The starting design was a 66-residue minibinder with three helices and an acidic N-terminal tail. Its target was a short-chain dehydrogenase/reductase from Kribbella, possibly a single domain of that protein. The model could not settle on where the binder sat against it. The structures and effects on binding described here were computed by a structure prediction model, so they are plausible estimates rather than measurements.

Target sequence: MSAVLLTGAGSGIGAATALRLERSGHRVFAAVHDPHDGEILAKQSSDALSVHQVDVTNAESVRALIAEVDAALGEQGLDAVVNVAGEGVAGPLELLPIDSLRHQLDVNVVGTVAVTQLALPLLRRGTPGRVVFVGSMGGLVSVQLAGAYHASKYAVEAIADAWRQELAPDGIAVSLVEPGPVSTPLWAKAIQTLDRLPASDRYAERVDAFRESLRKASKNGASPHKVAETIEHALTSAHPRTRYPIGAAAVVVPKIRRLIPDRLFDKAAQRVTS

Starting binder sequence: DDDDDDESDREIIKKLAKMIKILYPEMPDDDKKELKKLIKEIKKAVEDDDNKDLKEILEDIQDYIN

In silico complex, binder last:
């Protein structure tokens, strides 16, 4: 049984993963942004799960998280890091405040790197380690009104590929989980970012249609437990895969998208979304 | 059982199928050939999958483009 550091443990995929791993006999260091979410998680768990607060965009907070994990491990190493922390920023790129774009990248990209970077000494102290990144089908295809989110998830693809190669000599396996829509609070939060933008006649109908799409994904997406099961496979399999698409859309859509010329894709996309 | 959990997944794939049917008549011949090959490859890759809706949509696409 392994010692696992997990970010984004406060809700959705992260909470489901934290509880699943603990019930499977892992020692779980569950990092949450909101202390209230941590209190809820702790009530559902045992002494094998500890709750830690982190703001992944704050370097001192990340250092403090790693120091808390290090102290709790004593002479033992960390066996895995699971990067689930993330946000969704929605809206036409024209209307998006630049600080909202920076924030999207700070959480999903820079924060993910910072946590993993600082955990590497602990991972090297353990047996062959595992790093898991939670990407998205949205890191492989991009559509209008989600450009900031797509940019962040495309960046995670590149980072996961680079680290997989760099960490292989240490025996540390890197896996990238690529779900389609998952029923999590991410969608409701994305709607909030969309609704804070100024009204625009240019985008109004498309924004309304996109809001409904996000609402449907929140309600009708895949269970976060399916994603948690896949993450557990990446941590425990003797032969973890480098990529794990989850759901039929995540398998099919990126493959077909690569064959369709951009202008024809754009034309057809307009006809099916109106 | 798992098929019923992913309604958003099904809707995305249905939209993709509609897009292919719109695109296909306008596609260059080389791109049509690549699409036919890709559909066959995807069908083979998901052959053991229990997702009946995915298999039906892929079959419908294949019948349309052949």
């Amino acid at each position: 049984m392994s010692a696992v550091l997990l970010t984004g443990a406060g809700s959705g995929i992260g909470a489901a993963t934290a509880l699943r791993l603990e019930r499977s006999g892992h020692r779980v260091f569950a990092a949450v942004h909101d202390p209230h979410d941590g209190e809820i998680l702790a009530k559902q768990s045992s002494d094998a799960l500890s709750v830690h607060q982190v703001d992944v965009t704050n370097a001192e907070s990340v250092r403090a998280l790693i120091a808390e994990v290090d102290a709790a491990l004593g002479e033992q190493g960390l066996d895995a890091v699971v990067n689930v922390a993330g946000e969704g920023v929605a809206g036409p790129l024209e209307l998006l405040p630049i600080d909202s774009l920076r924030h999207q990248l700070d959480v999903n990209v820079v924060g993910t790197v910072a946590v993993t970077q600082l955990a590497l000494p602990l991972l090297r102290r353990g047996t062959p380690g595992r790093v898991v990144f939670v990407g998205s089908m949205g890191g492989l295809v991009s559509v209008q009104l989600a450009g900031a989110y797509h940019a962040s998830k495309y960046a995670v693809e590149a980072i996961a590929d680079a680290w997989r190669q760099e960490l292989a000599p240490d025996g540390i396996a890197v896996s990238l989980v690529e779900p389609g829509p998952v029923s999590t609070p991410l969608w409701a939060k994305a709607i909030q970012t969309l609704d804070r933008l100024p009204a625009s006649d240019r985008y109004a109908e498309r924004v309304d249609a996109f809001r409904e799409s996000l609402r449907k994904a929140s309600k009708n997406g895949a269970s976060p437990h399916k994603v948690a099961e896949t993450i557990e496979h990446a941590l425990t399999s003797a032969h973890p895969r480098t990529r794990y698409p989850i759901g039929a859309a995540a398998v099919v859509v990126p493959k077909i998208r690569r064959l369709i010329p951009d202008r024809l894709f754009d034309k057809a996309a307009q006809r099916v979304t109106s | 059982d798992d098929d019923d959990d992913d309604e958003s997944d099904r809707e995305i794939i249905k939209k993709l199928a509609k897009m292919i049917k719109i695109l296909y008549p306008e596609m260059p011949d080389d791109d049509k050939k690549e699409l036919k090959k890709l559909i066959k490859e995807i069908k083979k890759a998901v052959e053991d999958d229990d997702n009946k809706d995915l298999k039906e949509i892929l079959e419908d696409i294949q019948d349309y483009i052949n």

## Variant 1: D30G

The change D30G, in the binder's second helix, left predicted binding essentially unchanged. It removed a negative charge and introduced a residue that generally loosens helices. The binder had no reliable placement either before or after, so there were no contacts to interpret. The starting design remained the running best.

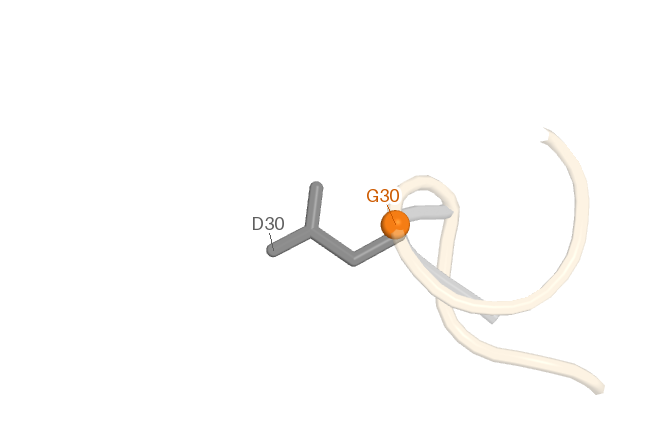
The binder's D30G change, with the old side chain in gray and the new one in orange; target residues, blue in these close-ups, are too distant to appear. Throughout, dashed lines are the polar contacts of just the one model drawn; the discussion ignores those that don't recur across predictions.

## Variant 2: S8A

Predicted affinity increased with S8A, near the start of the first helix. The previously unplaced binder now adopted a defined pose, in which A8 rested against the target's P181 and N220 and formed a backbone-to-backbone hydrogen bond with N220. Alanine favors a helix more than serine does and has no hydroxyl to satisfy when buried. Its small methyl group may therefore have suited a spot where the two backbones came close. This variant became the running best.

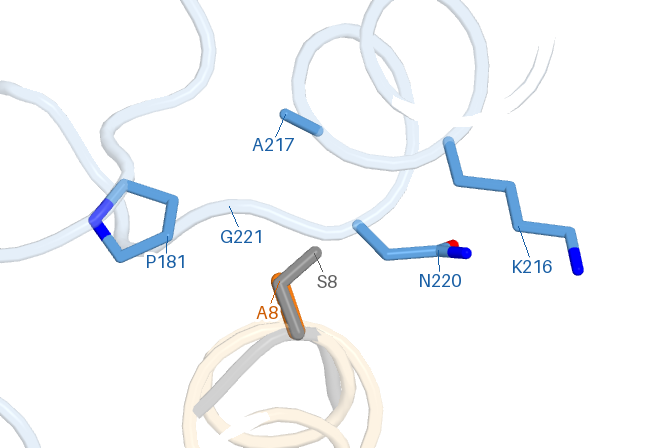
S8A in the binder, shown with target residues P181, K216, A217, N220 and G221.

## Variant 3: D9E

Lengthening the next residue, through D9E, reduced predicted binding. In the running best, the binder's D9 lay against the target's G247, A248 and A249 and hydrogen-bonded to the backbone of the latter two. These alanines begin a helix, where exposed backbone NH groups are natural partners for a short acidic side chain. With glutamate the pose became uncertain, perhaps because the extra methylene put the carboxylate out of position. D9 was retained.

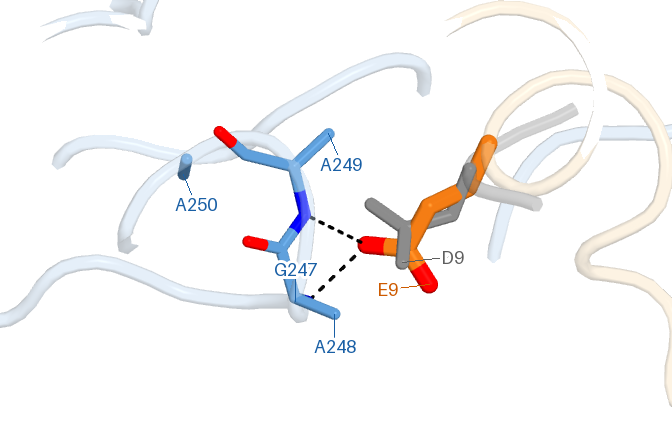
D9E in the binder, beside target residues G247, A248, A249 and A250.

## Variant 4: L54K

With L54K in the third helix, predicted affinity decreased. The binder's L54 had made a nonpolar contact with the target's A248, whereas the lysine variant could not be placed reliably. An alanine methyl group offers nothing to compensate a charge, and the loss of leucine may also have disturbed packing among the binder's own helices. The change was discarded.

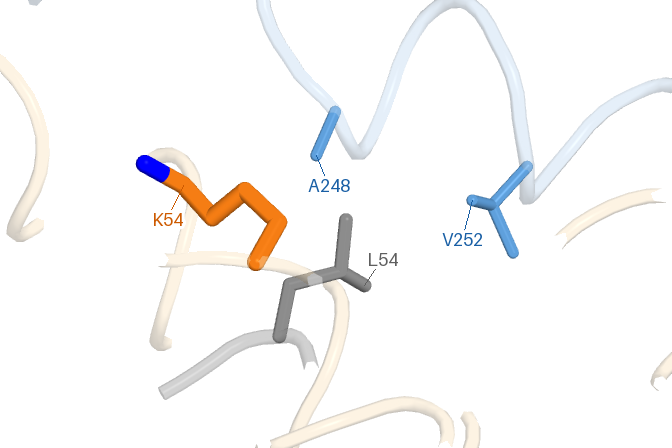
L54K in the binder, with target residues A248 and V252.

## Variant 5: L16Q

L16Q, midway along the first helix, lowered predicted affinity. The binder's leucine had sat against the target's V253 and I256, and with glutamine the model no longer found a dependable pose. Those branched hydrocarbon side chains cannot hydrogen-bond to an amide, so the position probably needed a nonpolar residue. The running best kept L16.

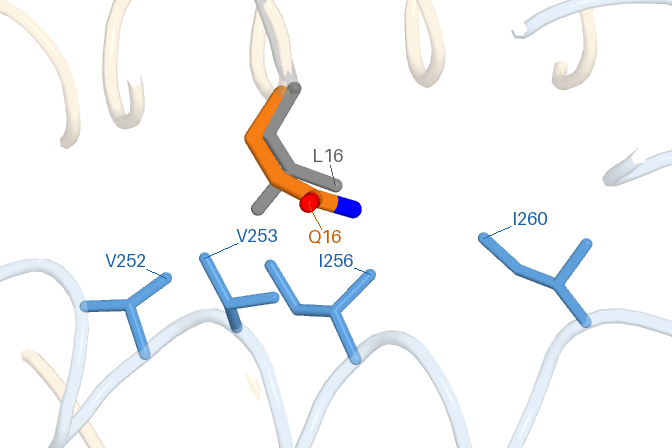
L16Q in the binder, facing target residues V252, V253, I256 and I260.

## Variant 6: I13L

Predicted binding was improved by I13L, also in the first helix. Both the old and new side chains touched the target's A248, A249 and V252, while elsewhere the binder's D5 lost a backbone hydrogen bond with the target's A222. The contacts thus did not explain the gain. Leucine branches farther from the backbone and is more at home in a helix, which may have given a better fit to the same nonpolar patch. L13 joined A8 in the running best.

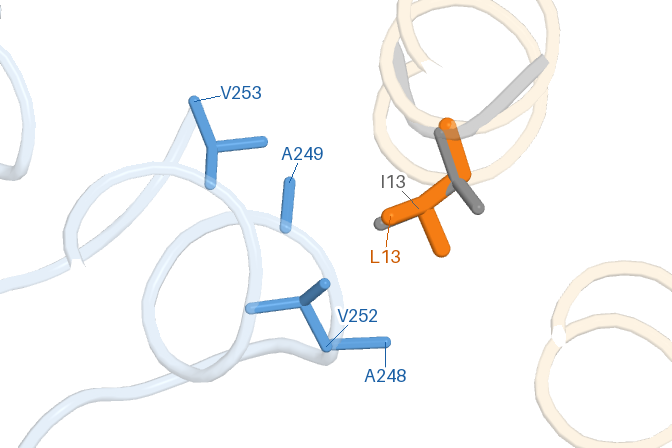
I13L in the binder, against target residues A248, A249, V252 and V253.

## Variant 7: I20F, M27T and I39F

Together, I20F, M27T and I39F caused a large decrease in predicted affinity. The binder's I20, in the first helix, had leaned on the target's I256, which I39 in the second helix also grazed. M27, in the loop between those helices, had lightly touched the target's L259 and L264. After the changes there was no reliable pose. Two aromatic rings may have crowded the space around I256, and threonine offered less nonpolar reach than methionine, but the effects could not be separated. None was kept.

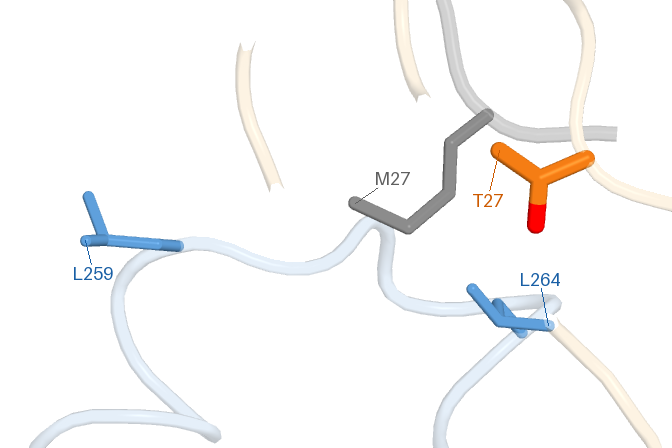
M27T in the binder, near target residues L259 and L264.

## Variant 8: D5F

D5F, in the N-terminal tail, made little difference to predicted binding. The binder's aspartate had only brushed the target's N220, G221 and A222, whereas phenylalanine settled against A248. The new nonpolar contact brought no clear benefit, possibly because anchoring a flexible tail costs about as much as a small contact returns. The running best stayed as it was.

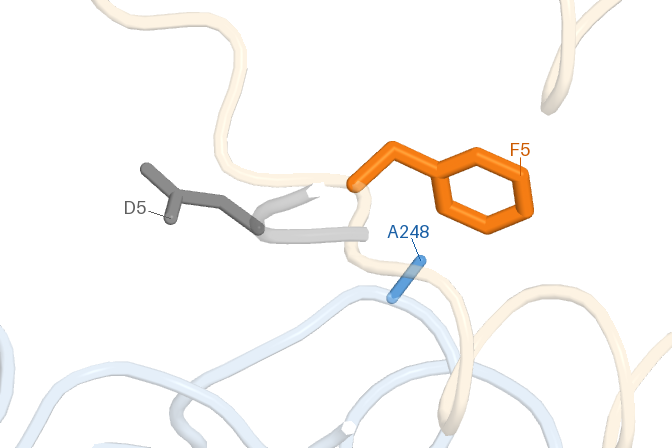
D5F, with the old binder laid onto the new pose and target residue A248 shown.

## Variant 9: D5I, L16M and M27W

Predicted binding was reduced when D5I, L16M and M27W were combined. The binder's I5 reached the target's A248, and M16 preserved leucine's contacts with V253 and I256. W27 replaced methionine's light contacts with firmer packing against the target's L259 and I260 and a hydrogen bond to the L259 backbone. However, the binder's I22 lost contact with the target's A268. The bulkier loop residue might have shifted the end of the first helix, although no single change could be blamed. All three were dropped.

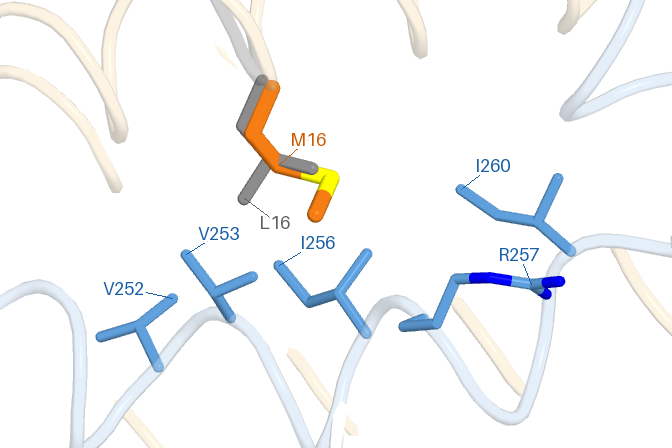
L16M in the binder, with target residues V252, V253, I256, R257 and I260.

## Variant 10: D6T

The tail change D6T raised predicted affinity. The binder's D6 had made only glancing contact with the target's K226, while threonine lay against the loop residues G221 and A222. That surface of backbone and a methyl group plausibly suited a small, uncharged side chain better than a strongly hydrated carboxylate. T6 was carried into the running best.

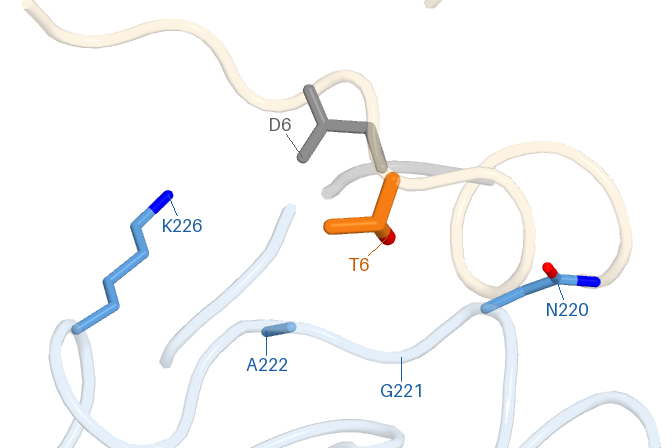
D6T in the binder, alongside target residues N220, G221, A222 and K226.

## Variant 11: E34K and K52D

Two charge reversals, E34K in the second helix and K52D in the third, increased predicted affinity. The binder's residue 34 touched the target's L259 before and after, presumably through the hydrocarbon part of its side chain, and residue 52 had no persistent target contact in either form. Elsewhere, the binder's D4 gained a salt bridge with the target's K226. That bridge or an altered charge balance within the binder may have helped, but neither change was tested alone. Both entered the running best.

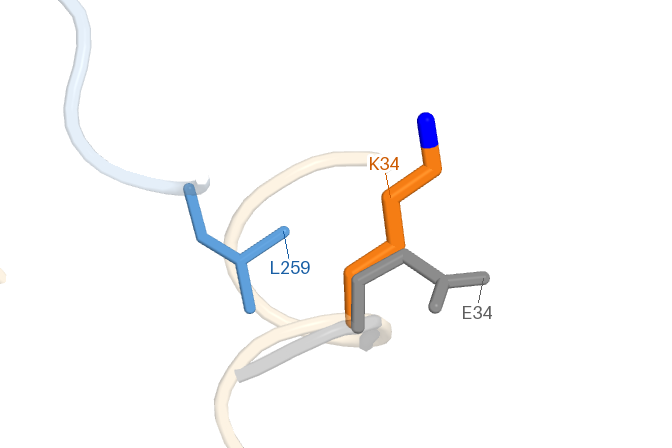
E34K in the binder, next to target residue L259.

## Variant 12: D9E

D9E was tried again on the updated running best, and predicted affinity decreased sharply. This time the pose held. Like aspartate, the binder's E9 touched the target's G247 and A249 and hydrogen-bonded to the A248 backbone, so the contacts did not account for the drop. Taken with variant 3, the result suggested that the longer side chain reached this helix end only with poorer geometry. D9 again stayed.

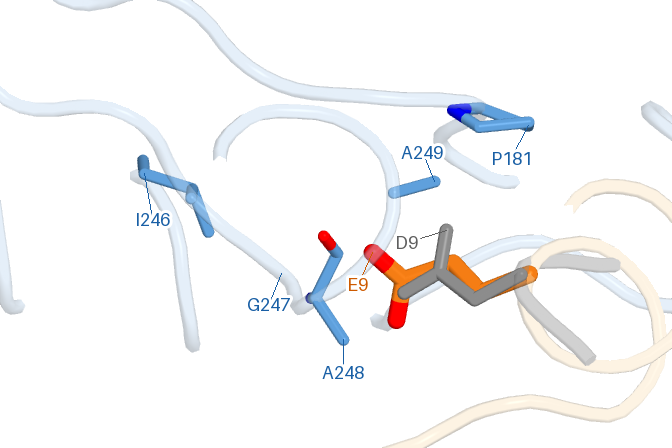
D9E in the binder, surrounded by target residues P181, I246, G247, A248 and A249.

## Variant 13: D5L, L23A and Y24F

The combination of D5L, L23A and Y24F improved predicted binding. In the tail, L5 skimmed the target's A248, where D5 had by then had no lasting contact. At the end of the first helix, A23 only grazed the target's I260, L264 and A268, against which leucine had packed. Residue 24 made no stable target contact as tyrosine or phenylalanine. The binder's D4 also lost its salt bridge with K226, and D9 its contact with G247. These mostly lighter contacts did not explain the gain, though a smaller residue 23 might have let the helix seat more comfortably. All three changes were carried forward, with their separate contributions unknown.

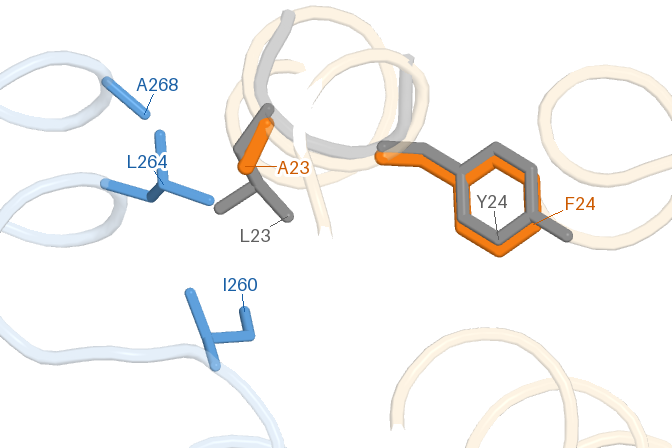
L23A and Y24F in the binder, with target residues I260, L264 and A268.

## Variant 14: A8L and L35E

A large reduction in predicted binding followed A8L and L35E. The binder's L8 still touched the target's P181 and N220 and also reached A217, but the backbone hydrogen bond with N220 disappeared, as did the contact between the binder's E7 and N220. In the second helix, L35 had packed against the target's I256 and L259, whereas E35 only brushed these and I260. New salt bridges from the binder's D4 and E11 to the target's K226 and K216, respectively, did not compensate. Leucine may have wedged the backbones apart, and glutamate was probably a poor match for a hydrocarbon surface. Either or both could have been responsible, and neither was kept.

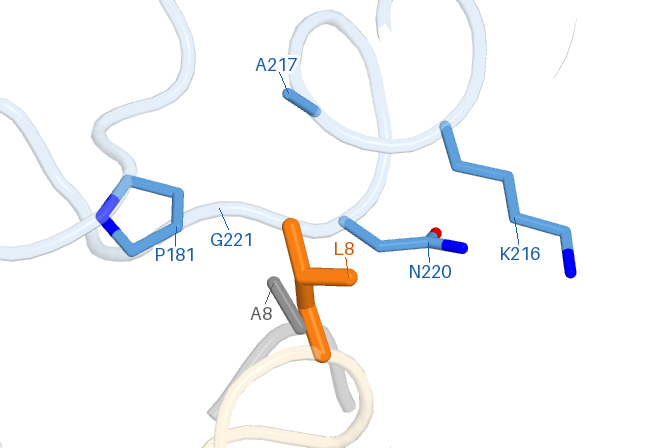
A8L in the binder, among target residues P181, K216, A217, N220 and G221.

## Variant 15: D9Y

Under D9Y, predicted affinity fell steeply. The binder's D9 had hydrogen-bonded to the target's A248 backbone and touched A249. Tyrosine instead bonded to the backbones of G180, P181 and I246 and packed against G180, P181, A222, G247 and A249, while the binder's T6 gained a hydrogen bond to the N220 backbone. This broader contact apparently could not replace a short carboxylate at the start of the target helix, consistent with both glutamate variants. The change was discarded.

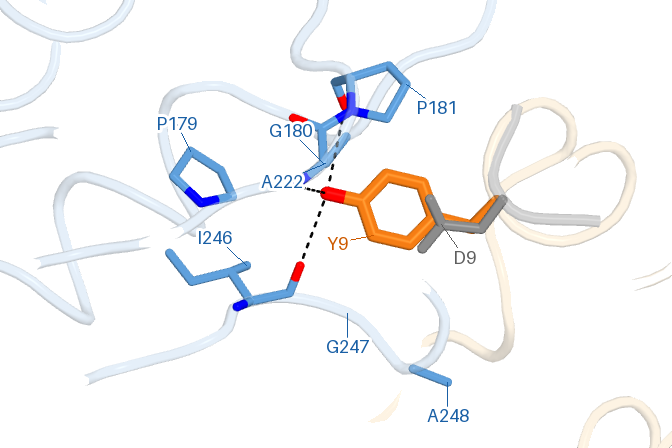
D9Y in the binder, with target residues P179, G180, P181, A222, I246, G247 and A248.

## The final design

The best design overall was variant 13, which carried D5L, D6T, S8A, I13L, L23A, Y24F, E34K and K52D. Its predicted binding was greatly improved over the start, and its interface was modelled with confidence.

Final binder sequence: DDDDLTEADREILKKLAKMIKIAFPEMPDDDKKKLKKLIKEIKKAVEDDDNDDLKEILEDIQDYIN

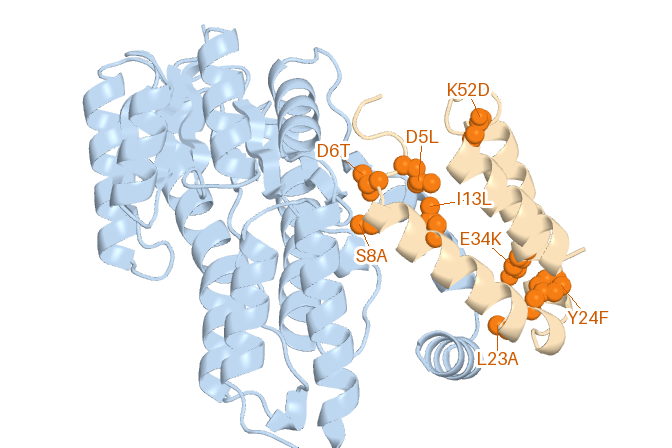
The final complex, with the target in pale blue, the binder in pale orange and side chains that differ from the start as orange spheres.

## What the target wants from a binder

The predictions favored a close fit at the start of the binder's first helix. This meant a small, uncharged threonine at position 6 against the target's G221 and A222, alanine at position 8 against P181 and N220, and aspartate at position 9 bonding to the A248 backbone.

Beyond that anchor, they favored a largely aliphatic face. The binder's I12, L13 and L54 covered the target surface formed by P181, A248, A249 and V252, with leucine preferred to isoleucine at position 13. L16, I20, L35, L38, I39 and I42 lined the target helix from V252 to L259. Farther along, the binder's K15, M19, I22 and M27 met the target stretch from P261 to V272, and E26 formed a salt bridge with K267. Many of these residues were never varied, so their roles rested on the modelled contacts alone.

The predictions disfavored longer or aromatic replacements for D9, glutamine at position 16 and lysine at position 54. Less certainly, because the changes came in groups, they argued against bulk at positions 8, 20, 27 and 39 and against charge at position 35. Extra hydrogen bonds or peripheral salt bridges did not ensure higher predicted affinity, which appeared to depend more on side chains of the right size and polarity.